Engineer: The target is a carboxymuconolactone decarboxylase family protein from Pseudomonadota: METMFDKGMQVRREMFGPELAEVAWNTATDFTRPFHDLMTRYCFGETWGDPELGRRERSLATLSMLIAQGKELEIKMHVKAGLTNGLTFEEIRALVLHAMIYCGVPAAFTALRAAEAAFAELAAAGAGSQPA

The starting antibody Fv is: VH: QVQLVQSGAEVKKPGSSVKVSCKASGYTFRELATSWVRQAPGQGLEYLGYIISAVGFLNYNEKFKGRVTITADKSTSTAYMELSSLRSEDTAVYYCARKDLDGNTLYYRSVWGQGTMVTVSS VL: DVVMTQSPLSLPVTLGQPASISCRSSQSLLDDYGVNQLNWFQQRPGQSPRRLIYKASWRDSGVPDRFSGSGSGTDFTLKISRVEAEDVGVYYCMQSFESTNTFGQGTKLEIK

A model of the two together, with the target as the first chain:
């Protein structure tokens, strides 16, 4: 039987790659392990794994909330995850432009900077494929 | 299977320009980026830049001081690299490398072209 | 620019013996999420480069398990547990931490 943790870890691997998902868990300390356990089960298992709102739509919503909060690092992560969840480069640009209206220019430029950093990481020269 | 086919070898005089093409074929992947890297004879690899053609996002190595121009034609799945004001030091094999997202497997795929020899001699 | 320094630059090895290649960067390649943005490439004679290892320790698809990567921050190692004839070529580390990627000088692996 698949546990909620197993389901959450699989979703996390699919969205961010197994190397990030497994590094976070395998290097967790006694202090950080409960954080990673809860996030894996509740964030990725219960919420991202729930088909009532698809992963593409969740990525749009999550990016919008992160942009409004100014979470530059998490915007970068979720731009990459959004592409994996079916967003396009054009849609990400459109979302950042849309955010200028509702979140203001400074928040939109934080998002633009984060998106450019994500694009640069994805485009690294000669970089190969990520494992499934 | 994805293949990148580059244009043929070129011999150029100093001060001229060269434009190398890189055509992608035979794939079902979504394009992420096309990068350009060169290798002088007997030497290592050197990054030139990349393009994400869907949105025109570019990066160039500052070393080339605006001598390099990277473009793409999405309708033909072809990327181009143009190097101007050629010097003898620009003699190298020029490679393109393309990174695609395979939506069926959540897997980034990268392929290299066969290389294009550019010789700059007087 | 991040400077990548490899050693040794020439590595003669007897078939079936292990090989080890070091790569050092001028700054940490550890990103904000604890992932090292370091790659290893192989270039066989007369061929285009091929990625072997990404994110310091993850083998690319189709890469034999005799290849392994390790290290973090500024110091990285590529190991081949048992060198085979097909492993002849030049090996490069490359940082993908910055937009302008940079390569090490290369290590030429030869069979004695």
């Amino acid at each position: 039987m698949e546990t909620m943790f197993d389901k959450g870890m699989q979703v996390r691997r699919e969205m961010f790659g197994p190397e990030l998902a497994e590094v976070a868990w395998n290097t967790a300390t006694d202090f950080t392990r409960p954080f990673h356990d809860l996030m894996t089960r509740y964030c990725f298992g219960e919420t991202w794994g729930d088909p009532e709102l698809g992963r593409r739509e969740r990525s749009l919503a999550t990016l919008s909330m992160l942009i409004a909060q100014g979470k530059e690092l998490e915007i970068k992560m979720h731009v990459k995850a959004g592409l994996t969840n079916g967003l396009t480069f054009e849609e990400i640009r459109a979302l950042v432009l849309h955010a200028m209206i509702y979140c203001g220019v400074p928040a939109a430029f934080t998002a633009l900077r984060a998106a450019e950093a994500a694009f640069a990481e994805l485009a690294a020269a000669g970089a190969g494929s990520q494992p499934a | 299977q994805v293949q990148l086919v580059q244009s043929g070898a070129e011999v150029k005089k100093p001060g001229s320009s060269v434009k190398v093409s890189c055509k992608a074929s035979g794939y079902t992947f979504r394009e992420l980026a096309t990068s350009w890297v060169r290798q002088a004879p007997g030497q290592g690899l050197e990054y030139l830049g990349y393009i994400i053609s869907a949105v025109g996002f570019l990066n160039y190595n500052e070393k080339f001081k605006g001598r390099v121009t990277i473009t793409a034609d999405k309708s033909t799945s072809t990327a181009y690299m143009e190097l101007s004001s050629l010097r003898s030091e620009d003699t190298a094999v020029y490679y393109c490398a393309r990174k695609d997202l395979d939506g069926n497997t959540l897997y980034y795929r990268s392929v290299w072209g066969q290389g294009t020899m550019v010789t700059v001699s007087s | 620019d991040v400077v990548m320094t490899q050693s040794p630059l020439s590595l003669p090895v007897t078939l079936g013996q292990p090989a080890s290649i070091s790569c050092r960067s001028s700054q940490s390649l550890l990103d904000d999420y604890g992932v090292n943005q370091l790659n290893w490439f192989q270039q066989r004679p007369g061929q285009s480069p091929r990625r072997l290892i990404y994110k310091a320790s993850w083998r690319d698809s189709g890469v034999p398990d005799r290849f392994s990567g390790s290290g973090s921050g500024t110091d990285f190692t590529l190991k081949i547990s048992r060198v085979e004839a097909e492993d002849v070529g030049v090996y490069y580390c490359m940082q993908s931490f910055e937009s302008t990627n940079t390569f090490g000088q290369g290590t030429k692996l030869e069979i004695k």

Analyst: All structures and binding effects here are computed, not measured.

Engineer: Numbering each chain sequentially, with HC and LC marking the antibody's heavy and light chains, what does HC F57M do? This CDR-H2 phenylalanine touches target E116 and F119.

Analyst: It is predicted to boost binding and carries forward. Methionine keeps those contacts and adds target A120, perhaps because a flexible chain follows the helix better.

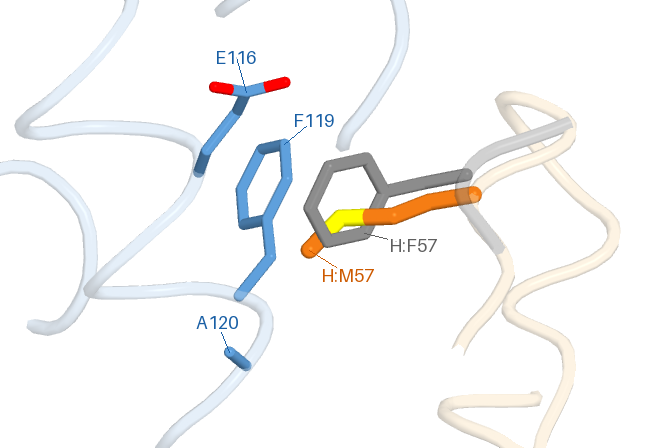
HC F57M beside target E116, F119 and A120, with the old side chain gray, the new orange and the target blue. In every panel, a dashed line is a polar contact in that particular model; the discussion ignores those that don't recur across predictions.

Engineer: And HC L32I, where the CDR-H1 leucine meets target F89 and L122?

Analyst: The modelled interaction gets stronger, so this substitution stays too. Isoleucine has the same partners, and its different branching may fit them more snugly.

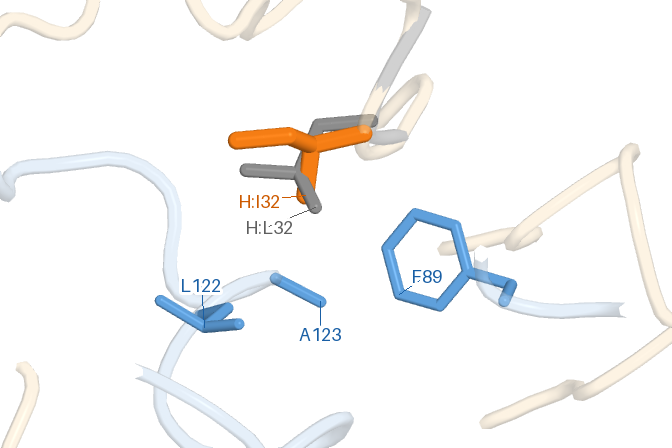
HC L32I near target F89 and L122.

Engineer: In CDR-H3, HC K99 hydrogen-bonds to the backbone of target L122, A124 and A127. How does HC K99F fare?

Analyst: It scores below the best design so far. The ring rests against target A125 and G126 but cannot donate those hydrogen bonds, which probably explains the drop.

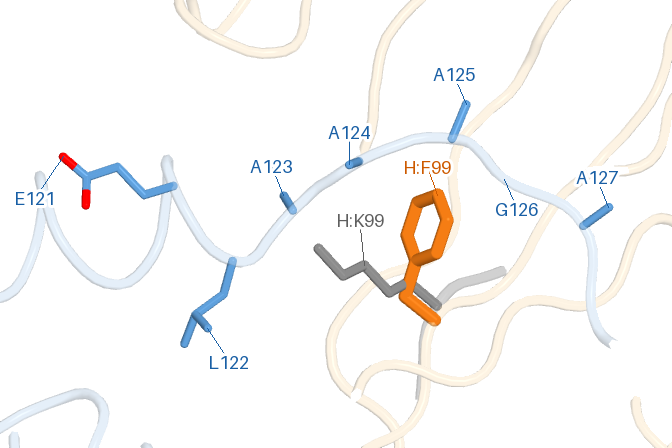
HC K99F along target E121 through A127.

Engineer: What about HC Y108V, replacing a CDR-H3 tyrosine that contacts target L122 and G128?

Analyst: Predicted binding is about unchanged, so tyrosine stays. Valine trades that packing for a backbone hydrogen bond with target G128, while HC K99 shifts partners. Gains and losses may cancel.

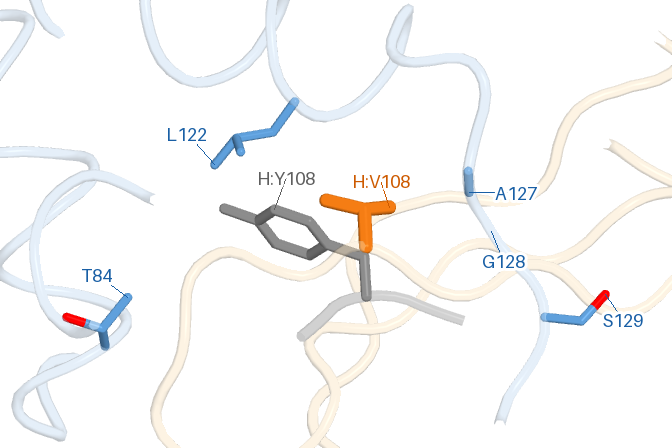
HC Y108V near target L122 and G128.

Engineer: Suppose HC I32T and HC S35G come together in CDR-H1. The isoleucine touches target F89 and L122, while the serine grazes A123 and A125.

Analyst: That variant is predicted to bind more weakly. Threonine keeps only target F89, glycine has no stable contact, and LC Y54 loses target E19. Reduced hydrophobic packing is a plausible cause, though neither substitution can be blamed individually.

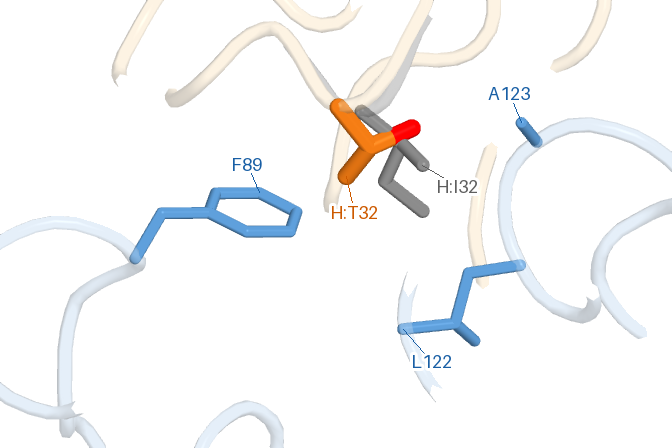
HC I32T beside target F89, L122 and A123.

Engineer: HC I52, in CDR-H2, sits against target F89, F119 and A123. What happens with HC I52L?

Analyst: The modelled interaction gets much weaker. Leucine retains target F89 and F119 but loses A123, and HC V55 loses target R93. This hydrophobic patch seems very sensitive to side-chain shape.

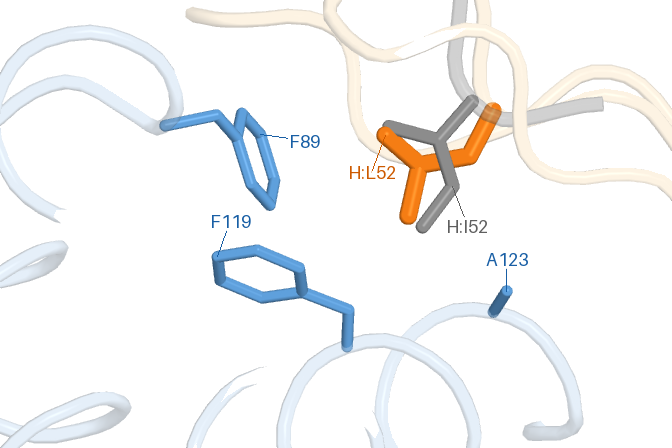
HC I52L with target F89, F119 and A123.

Engineer: How does HC Y108I compare, again replacing the tyrosine against target L122 and G128?

Analyst: It scores about level with the best design so far and is not kept. Isoleucine touches target L122, G126 and A127, suggesting that an aliphatic side chain can stand in for the ring in this design.

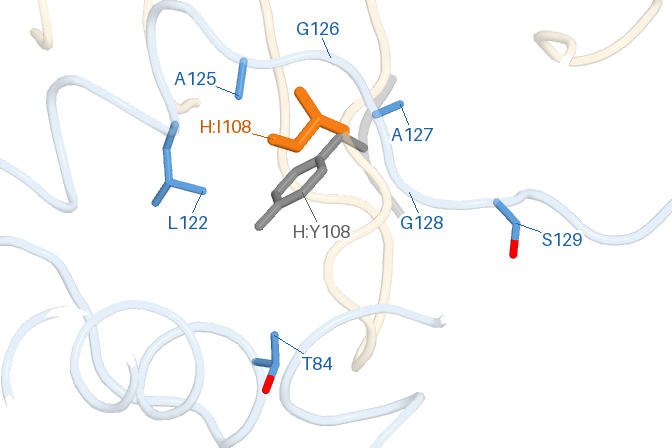
HC Y108I near target L122, G126 and A127.

Engineer: What about HC R30M with HC T105H? The CDR-H1 arginine hydrogen-bonds to the backbone of target L83 and L87, and the CDR-H3 threonine has no consistent target partner.

Analyst: Together they are predicted to improve binding, and both carry forward. Methionine lies against target T88 and F89, while histidine makes no lasting contact. HC L106 and HC Y108 gain backbone hydrogen bonds with target A132 and Q130, respectively. The new packing and this hold on the target's tail may both help, but the pair alone cannot show which substitution matters.

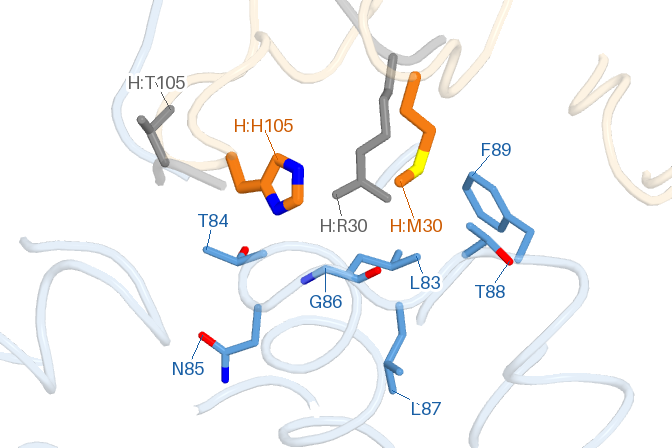
HC R30M and HC T105H with target L83 through F89.

Engineer: In CDR-L1, LC V35 only brushes target L20. What does LC V35L do?

Analyst: The modelled interaction hardly changes, so valine remains. Leucine reaches target E19, L20 and V23, but the added contact brings no evident benefit.

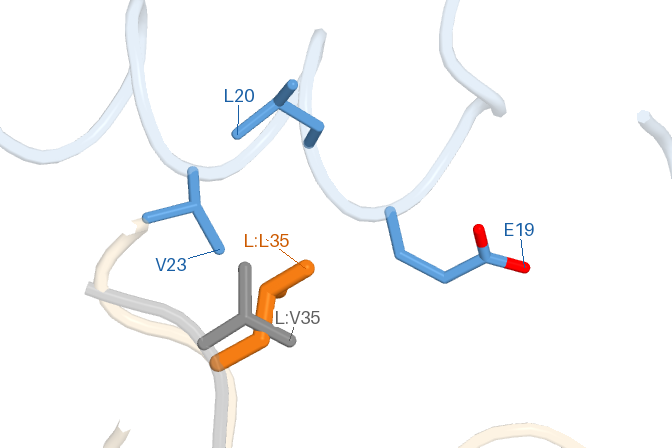
LC V35L beside target E19, L20 and V23.

Engineer: And HC M30R, which keeps HC H105 but replaces the methionine touching target T88 and F89?

Analyst: That is predicted to diminish binding. Arginine regains its bonds to the backbone of target L83 and L87, while CDR-H3 loses its backbone bonds to target Q130 and A132. With position 30 isolated, methionine appears to contribute, possibly both locally and through how CDR-H3 sits.

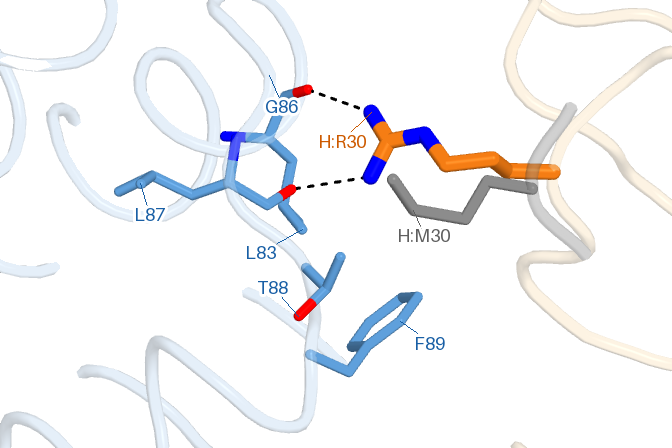
HC M30R near target L83, L87, T88 and F89.

Engineer: LC W58, in CDR-L2, covers target P18, E19 and E22. How does LC W58F do?

Analyst: It scores below the best design so far. Phenylalanine touches only target E19, so the smaller ring probably cannot span this stretch of helix.

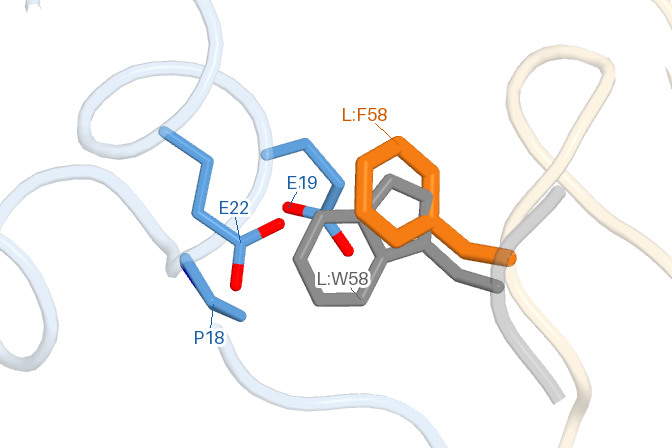
LC W58F with target P18, E19 and E22.

Engineer: Take HC Y108F with HC S110L in CDR-H3. The tyrosine now contacts target L122, Q130 and A132. The serine touches target A127 and hydrogen-bonds to the backbone of G126 and G128.

Analyst: The pair is predicted to impair binding. Phenylalanine keeps only target L122, leucine only target A127, and HC L106 loses its bond to target A132. A loosened hydrogen-bond network along the tail is the likely cause, though each substitution's share is unknown.

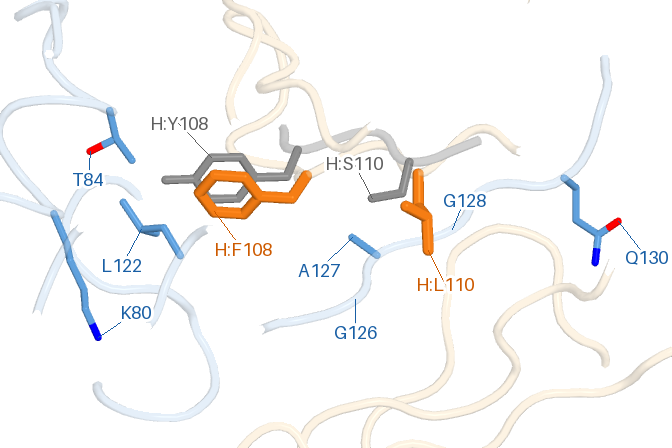
HC Y108F and HC S110L near target L122, G126, A127, G128 and Q130.

Engineer: What follows from LC D60K, where the CDR-L2 aspartate lies against target G128?

Analyst: The modelled interaction gets weaker. Lysine just skims target Q130, and the CDR-H3 backbone bonds to target Q130 and A132 disappear. Its greater length or opposite charge may unsettle the tail.

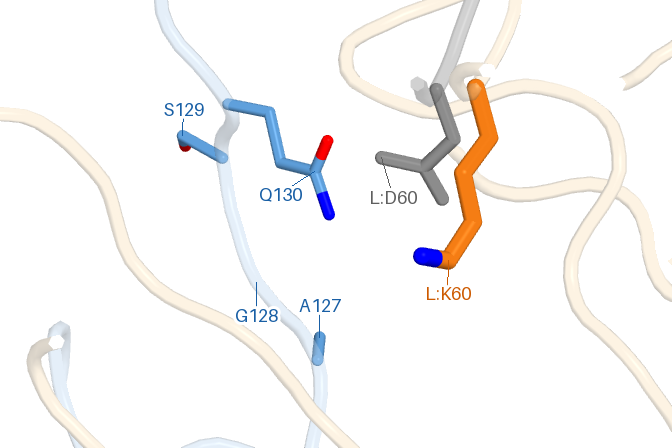
LC D60K along target A127 through Q130.

Engineer: And HC I52M, replacing the isoleucine against target F89, F119 and A123?

Analyst: It is predicted to bind far more weakly. Methionine touches the same residues, so its own contacts don't explain the result. As with leucine, HC V55 loses target R93, hinting that isoleucine's beta branch helps seat CDR-H2.

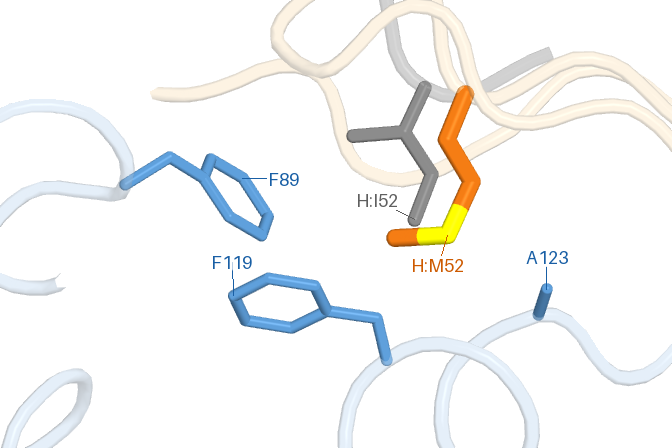
HC I52M beside target F89, F119 and A123.

Engineer: Which variant is best overall?

Analyst: The one carrying HC R30M, L32I, F57M and T105H, which is predicted to bind far more tightly than the start: VH: QVQLVQSGAEVKKPGSSVKVSCKASGYTFMEIATSWVRQAPGQGLEYLGYIISAVGMLNYNEKFKGRVTITADKSTSTAYMELSSLRSEDTAVYYCARKDLDGNHLYYRSVWGQGTMVTVSS VL: DVVMTQSPLSLPVTLGQPASISCRSSQSLLDDYGVNQLNWFQQRPGQSPRRLIYKASWRDSGVPDRFSGSGSGTDFTLKISRVEAEDVGVYYCMQSFESTNTFGQGTKLEIK

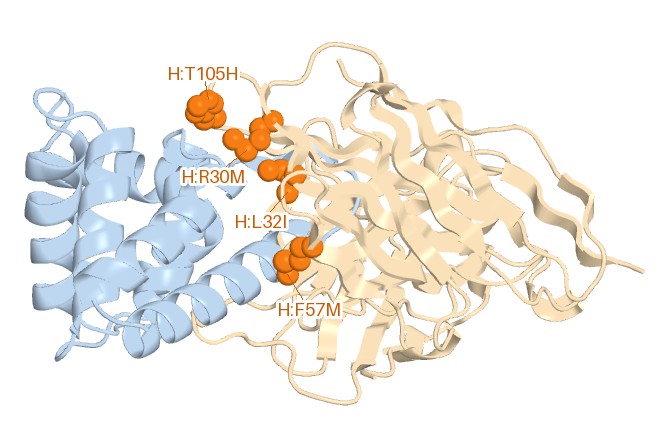
The final complex, with the target pale blue, the binder pale orange and side chains that differ from the start as orange spheres.

Engineer: What does this target want from a binder?

Analyst: The predictions favor closely fitted hydrophobic side chains around target F89, F119 and A123: methionine at HC 30 and 57, and isoleucine at HC 32 and especially HC 52. From target L122 into the tail, they favor hydrogen bonds to the backbone, as HC K99 and HC S110 supply. Around target E19, they favor the broad ring of LC W58.

They argue against leucine or methionine at HC 52, arginine at HC 30, phenylalanine at HC 99 or LC 58, and lysine at LC 60. They also disfavor the pairs HC I32T with S35G and HC Y108F with S110L.